# A nanobody against a Rhabditidae glutaredoxin domain-containing protein

The starting design is this nanobody: EVQLVESGGGLVQPGGSLRLSCAASGFIFSFAGMSWVRQAPGKGLEWVAVIRFDDSKKDYVDSVKGRFTISRDNAKKSLYLQMNSLRAEDTAVYYCARIINENDARNPGSGGVRGQGTLVTVSS

Its target, a glutaredoxin domain-containing protein from Rhabditidae, is represented by this sequence: MGGSASTPPKPALSEHSKQIVEEVKQHAVVIYTKDGCGYCVKAKNELYEDGITYTEKNLNTVAKVIPNPQEYINGLMDLTRQRTVPQIFICGKFVGGYTELNALRPNLAKILETCSLDKGETLRREFASKI

Here is the predicted structure of the unmutated complex.
């Protein structure tokens, strides 16, 4: 065994991290949660109060339906550099946990108006239907 | 304050058509999934249809597939349900609802049902 391990690979995205990047781009708000997570409840309650539809990805449930759940979870944690839940994505961008969501709350509606996912897809379909 | 106002209900003969509308305010409509649910006389709430915020996905309860079409106009903050080939069993109060958690979009009791509803009566 050598004197020290080689430097870990640079933070290139794993296949699970790449999958997660594509998943979170499909929704305006994605929140990763676990069972029994009090800050996850607080985050979901704030989104509910503000009228923001979210997609919840509960890691306990996700773990039951994928072949390598720890690798998926590691892919998420490597992508976000955060070990705790909730992990919140807005417009495909990681914003942090509950503390960060709460800090964004006064401007969240305005931030969401700048997301182009829905508007870009709608405009493309509208042009295609005219052809 | 979130407000949802349903309209367009009425009395119609079997085989007829109605178009329901839902005017929304108090939230960012373009980032909200929306659904229609209904309650027949003496029955529980039944999910009817759902539409994603970006129009990419629509789904319907089996009993209305091919007859009902959900649609939305984000610029007008409006949700619609076109109901064709109406049957007596479609008689119900219809409510539009905002989707809170997309994982529960097809559960009629999972989100808040807002507004007074609009009555659809299908009778000879």
């Amino acid at each position: 065994m050598g004197g020290s391990a080689s430097t870990p690979p640079k933070p290139a995205l794993s296949e699970h991290s790449k999958q997660i990047v594509e998943e979170v781009k499909q929704h305006a708000v994605v929140i990763y949660t676990k069972d029994g997570c009090g800050y996850c409840v607080k985050a979901k309650n704030e989104l509910y109060e503000d009228g923001i539809t979210y997609t919840e990805k509960n890691l306990n449930t996700v773990a039951k339906v994928i072949p390598n759940p720890q690798e998926y979870i590691n892919g998420l944690m490597d992508l976000t550099r955060q070990r705790t839940v909730p992990q919140i994505f807005i417009c495909g961008k990681f914003v942090g946990g509950y503390t960060e969501l709460n800090a964004l709350r006064p401007n969240l509606a305005k931030i969401l108006e700048t997301c182009s996912l829905d508007k870009g897809e709608t405009l493309r379909r509208e042009f295609a239907s005219k052809i | 304050e979130v407000q949802l106002v349903e309209s367009g209900g009425g009395l119609v003969q079997p085989g007829g058509s109605l178009r329901l509308s839902c005017a929304a305010s108090g939230f960012i409509f373009s980032f909200a999934g929306m659904s229609w649910v209904r309650q027949a006389p003496g029955k529980g709430l039944e999910w009817v249809a759902v539409i994603r915020f970006d129009d990419s996905k629509k789904d319907y309860v089996d009993s209305v597939k091919g007859r009902f079409t959900i649609s939305r106009d984000n610029a007008k903050k409006s949700l619609y349900l076109q109901m064709n080939s109406l049957r007596a069993e479609d008689t119900a109060v219809y409510y539009c609802a905002r989707i809170i958690n997309e994982n529960d979009a097809r559960n009629p009791g999972s989100g808040g049902v807002r507004g007074q509803g609009t009555l659809v009566t299908v009778s000879s």

The structures and binding effects here, however plausible, are computed rather than measured. Numbering is sequential along each chain, with no antibody scheme.

The nanobody's CDR3 loop runs along target residues 53–56, with Ile100 and Glu102 pairing backbones with target Tyr54. CDR1 rests against target Ala109 and Leu112 in a helix, while Arg52 in CDR2 hydrogen-bonds to the backbone of target Gln26. Each variant is built on, and compared with, the template: the best design so far.

## Around target Thr53

What do Ser56Gly in CDR2 and Ile99Val in CDR3 do?

Result: Predicted affinity is much higher, and this variant becomes the template. Val99 keeps the backbone hydrogen bond to target Thr53 and adds packing there, while Gly56 only grazes the target. The pose shifts, bringing nanobody Phe53 against that same threonine. Neither substitution can be credited alone.

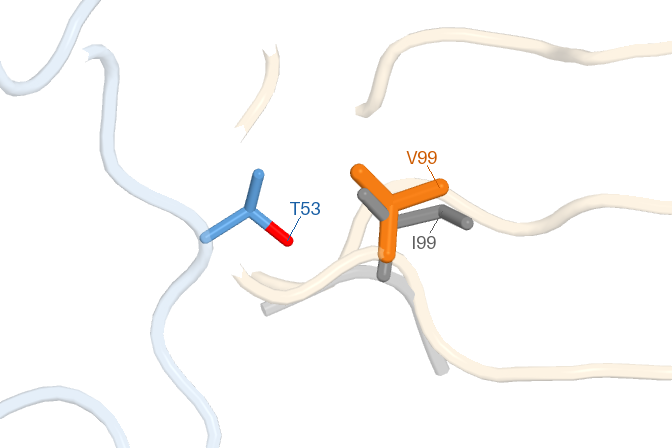
Ile99Val beside target Thr53, with the old side chain gray, the new one orange and the target blue. Each close-up shows one of several predicted models, with close polar atoms joined by dashes; the discussion ignores those that don't recur across predictions.

What about Ser30Lys and Gly33Ser in CDR1?

Result: Predicted affinity increases, and both are carried forward. The pose shifts again. Ser30 had no steady partner, whereas positively charged Lys30 forms a salt bridge with target Glu113. Ser33 retains its backbone bond to target Thr53 and adds packing. Either gain could contribute.

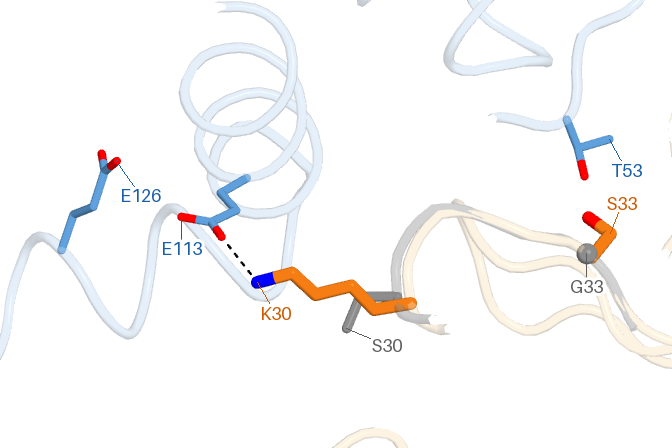
Ser30Lys and Gly33Ser with target Thr53, Glu113 and Glu126.

How does CDR3 respond to Arg98Tyr and Glu102Ser?

Result: The variant comes out behind in the prediction. Tyr98 lies against target Tyr48, as arginine did. Ser102 gains hydrogen bonds but stops packing against target Thr53, a reminder that extra hydrogen bonds do not guarantee improvement.

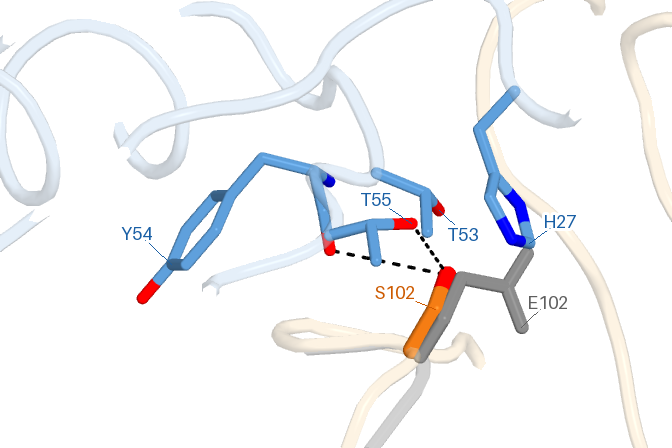
Glu102Ser with target His27, Thr53, Tyr54 and Thr55.

## CDR2 and the target loop at His27

Suppose we combine Arg52Ser with Asp54Thr?

Result: Predicted affinity is lower. Ser52 loses arginine's hydrogen bonds to target Gln26 and His27. Thr54 exchanges a bond to the backbone of target Ala28 for packing against target His27 and Leu117, apparently too little compensation.

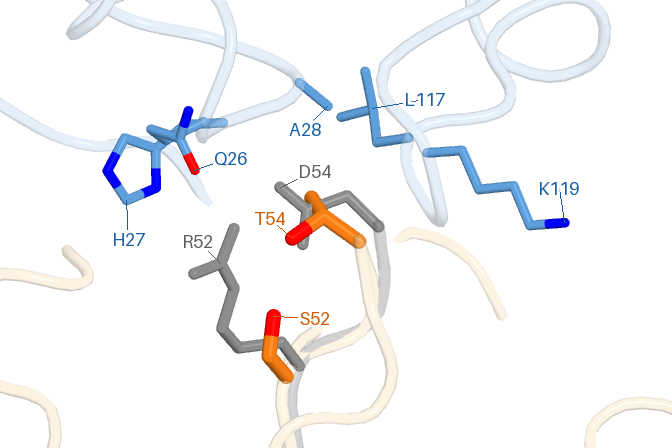
Arg52Ser and Asp54Thr with target Gln26, His27, Ala28 and Leu117.

What follows from Lys30Ser and Asp54Leu?

Result: Predicted affinity decreases sharply. The salt bridge to target Glu113 disappears. Leu54 finds packing partners, but its hydrocarbon side chain cannot accept a hydrogen bond from target Ala28. Both polar losses may matter.

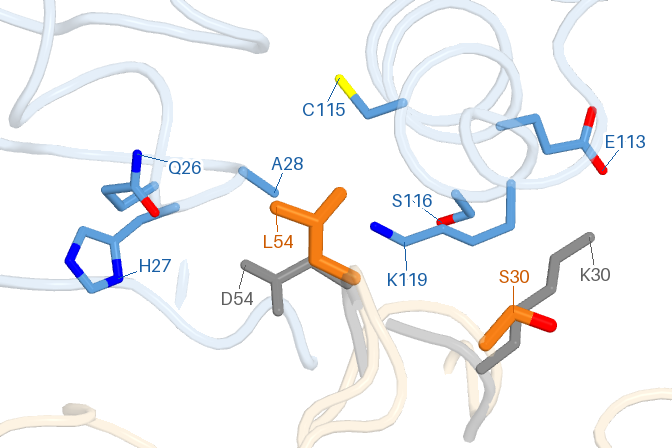
Lys30Ser and Asp54Leu with target His27, Ala28, Glu113 and Ser116.

And if Asp54Leu accompanies Arg52Thr?

Result: The pair is predicted to be deleterious. Thr52 makes no lasting contact, and Leu54 rests on target Ala28 without aspartate's hydrogen bond. The drop is smaller than in the previous variant, consistent with a contribution from the retained Lys30.

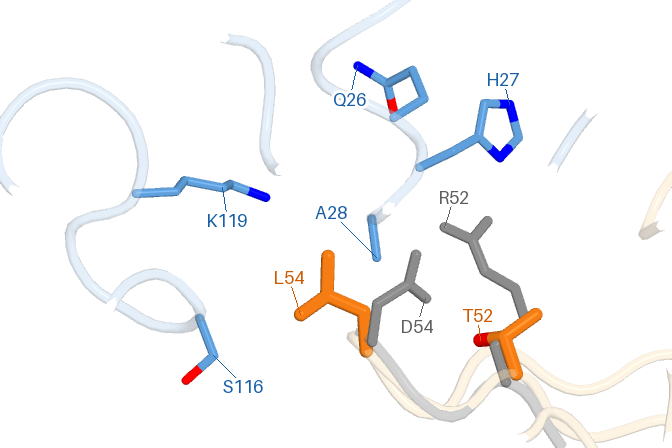
Arg52Thr and Asp54Leu with target Gln26, His27 and Ala28.

How do Ser33Thr and the charge reversal Arg52Glu fare?

Result: Predicted affinity decreases. Thr33 reproduces serine's contacts, but Glu52 merely brushes target His27, and nanobody Val99 stops packing against target Thr53. The cost could come from either substitution.

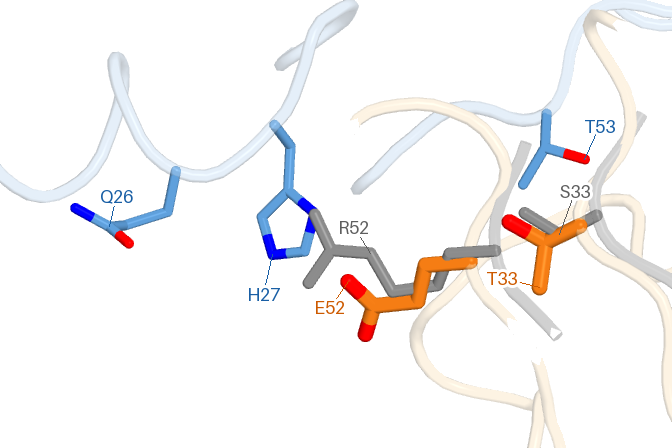
Ser33Thr and Arg52Glu with target Gln26, His27 and Thr53.

What would you expect from Asp54Ser and Arg98Ile?

Result: This variant falls behind in the prediction. Ser54 lets go of target Ala28, and Ile98 contacts target Gly51 instead of Tyr48. In the shifted pose, nanobody Phe31 also loses its backbone pairing with target Thr53.

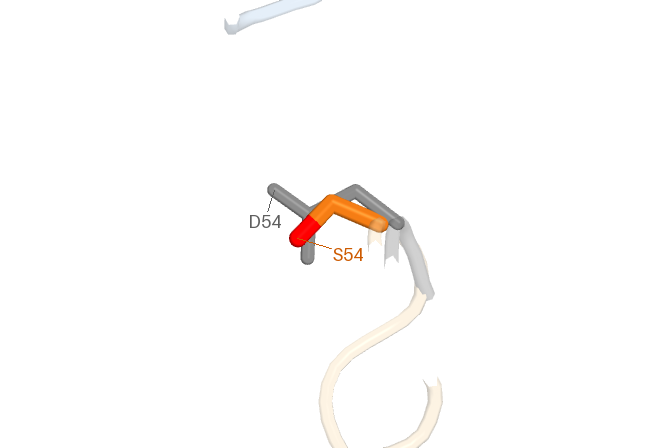
Asp54Ser, with the old binder laid onto the new pose.

What happens when Lys30Phe and Arg52Leu replace two charges with hydrophobic groups?

Result: Predicted affinity is much lower. Phe30 meets target Phe127 but cannot form the salt bridge to target Glu113, and Leu52 keeps none of arginine's contacts. The new aromatic contact seems a poor exchange.

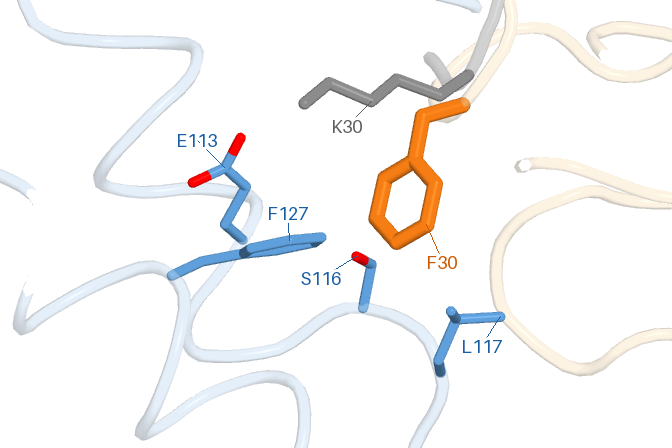
Lys30Phe with target Glu113, Ser116, Leu117 and Phe127.

## Across CDR2 and CDR3

Where do Asp55Val, Val99Tyr and Glu102Trp lead?

Result: The combination is predicted to be strongly deleterious. Position 55 stays peripheral. Trp102 keeps glutamate's contacts and reaches target His27, but Tyr99 loses valine's packing against target Thr53. Two large rings may fit poorly along this closely paired stretch.

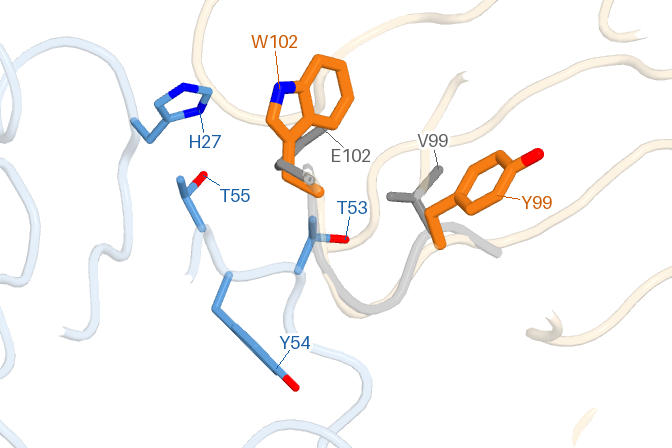
Val99Tyr and Glu102Trp with target His27, Thr53, Tyr54 and Thr55.

What of Asp55Tyr, Arg98Ile and Asn103His?

Result: Predicted affinity is lower. The pose shifts, and Tyr55 settles against target Gln26, His27, Ala28 and Ser116, where aspartate made little contact. However, Ile98 leaves target Tyr48, and His103 loses the bond to the backbone of target Glu56. These losses may outweigh the added packing.

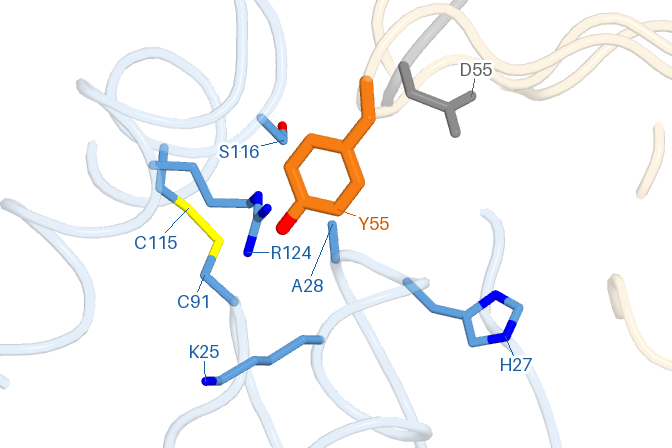
Asp55Tyr with target His27, Ala28 and Ser116.

How does Arg52Thr behave alongside Asp55Thr?

Result: The pair is predicted to be roughly neutral, and the template stays. Thr52 again gives up the bonds to target Gln26 and His27, while position 55 still only skims the target. Unless Thr55 somehow compensates, Arg52 matters less than its contacts suggest, which points toward position 54 in the earlier Arg52Thr and Asp54Leu variant.

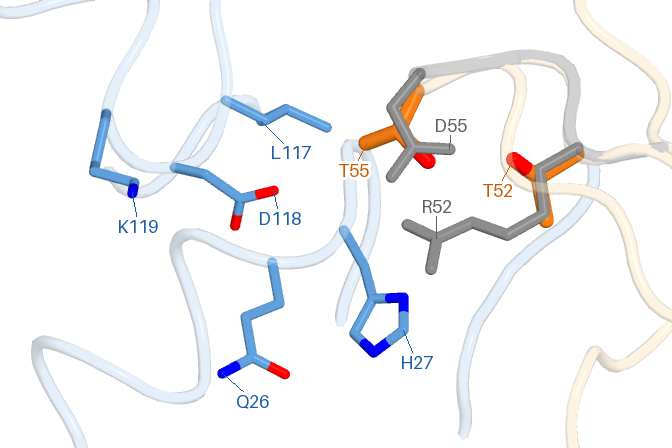
Arg52Thr and Asp55Thr with target Gln26, His27 and Leu117.

## The target's Tyr54 segment and Leu112 helix

What is the effect of Phe31Trp, Ile100Val and Asn101Phe?

Result: The variant comes out far behind in the prediction. Trp31 trades contact with target Glu113 for target Leu108, and Val100 keeps isoleucine's partners. Phe101 loses asparagine's hydrogen bonds to target Glu56, a plausible cause, though not an isolated one.

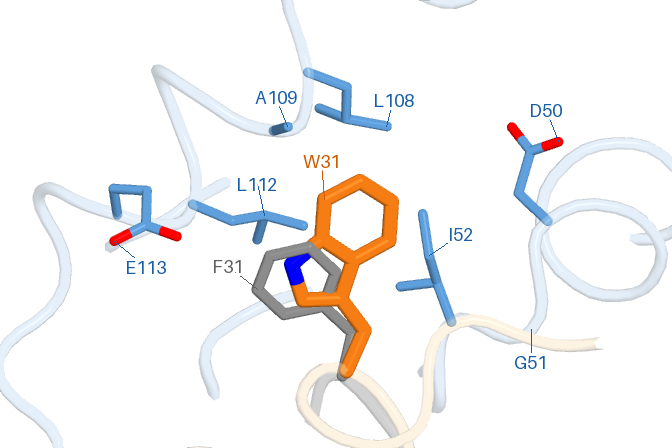
Phe31Trp with target Ile52, Leu108, Ala109, Leu112 and Glu113.

And Ile100Pro with Asn101His?

Result: Predicted affinity decreases greatly. Pro100 still pairs backbones with target Tyr54 but no longer packs against it. His101 bonds to the side chain of target Glu56 but not its backbone, whereas asparagine's compact amide apparently suits both.

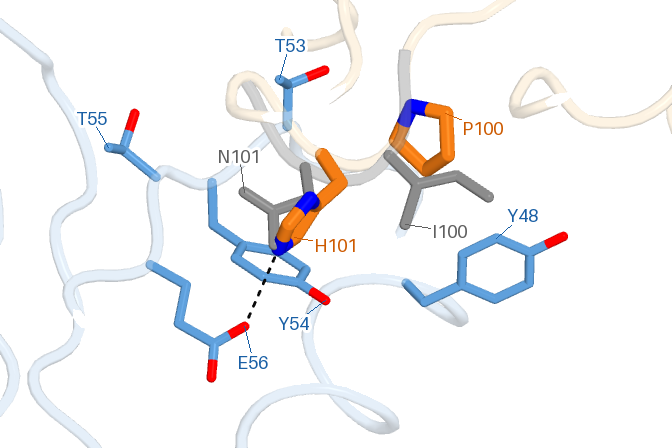
Ile100Pro and Asn101His with target Tyr48, Tyr54 and Glu56.

What do the smaller residues of Ser33Ala and Asp54Gly bring?

Result: Predicted affinity is far lower. Ala33 loses serine's hold on target Thr53, and Gly54 loses aspartate's on target Ala28. Nanobody Lys30, Phe31 and Arg52 also shed packing, suggesting that both loops sit less snugly.

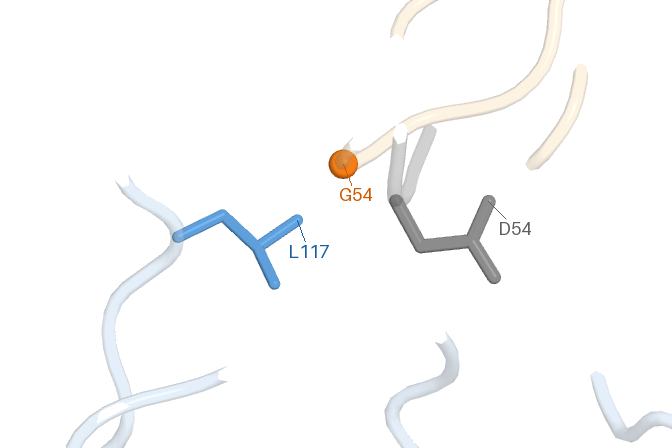
Asp54Gly near target Leu117, with the old binder laid onto the new pose.

What about Ile28Leu in CDR1 with Ser110Lys and Gly111Leu in CDR3?

Result: The set is predicted to be beneficial, and all three join the template. Leu28, like isoleucine, only grazes the target, and positions 110 and 111 have no steady contact before or after. Nanobody Arg98 gains a hydrogen bond to the backbone of target Tyr48, but the substituted residues' own contacts do not explain the gain.

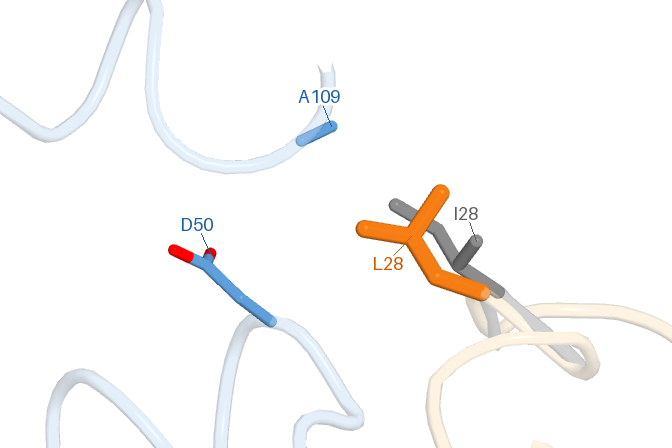
Ile28Leu with target Asp50 and Ala109.

How do Phe31Tyr and Asn103Asp compare with this template?

Result: Predicted affinity is much lower. Tyr31 gains a bond to the backbone of target Ala109 but loses packing against target Glu113. Asp103 loses the bond to the backbone of target Glu56, whose negative charge may also repel it.

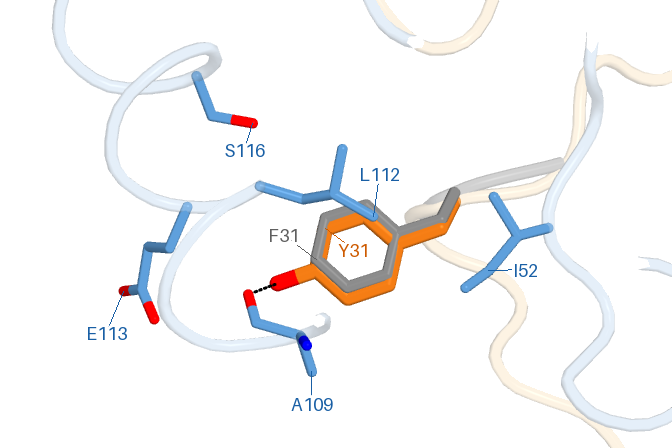
Phe31Tyr with target Ile52, Ala109, Leu112 and Glu113.

## The whole interface

The best design carries Ile28Leu, Ser30Lys, Gly33Ser, Ser56Gly, Ile99Val, Ser110Lys and Gly111Leu. Its predicted affinity is far higher than the starting design's, and its interface is modelled with confidence.

Its sequence is: EVQLVESGGGLVQPGGSLRLSCAASGFLFKFASMSWVRQAPGKGLEWVAVIRFDDGKKDYVDSVKGRFTISRDNAKKSLYLQMNSLRAEDTAVYYCARVINENDARNPGKLGVRGQGTLVTVSS

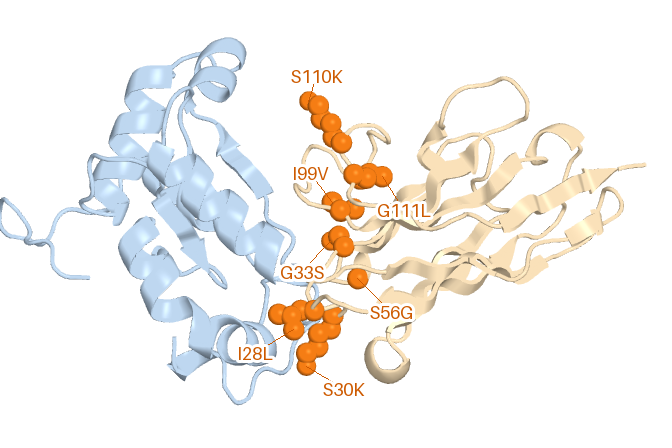
The final complex, with the target pale blue, the nanobody pale orange and side chains that differ from the start as orange spheres.

So what does this target want? Because substitutions came in groups, each preference is an inference. The predictions favor a CDR3 lying closely along target residues 53–56, with compact Val99, hydrophobic Ile100 and Glu102 providing packing, and neutral amides at 101 and 103 bonding to target Glu56. Nearby, they favor Arg98 against target Tyr48.

In the other loops, they favor positive Lys30 facing target Glu113, the Phe31 ring against target Ile52 and Leu112, small Ser33 at target Thr53, and Asp54 bonding to the backbone of target Ala28. The case for Arg52 is weaker. They disfavor large rings at 99, 101 and 102, proline at 100, an acid at 103, and giving up the polar contacts at 30 or 54 for hydrophobic packing.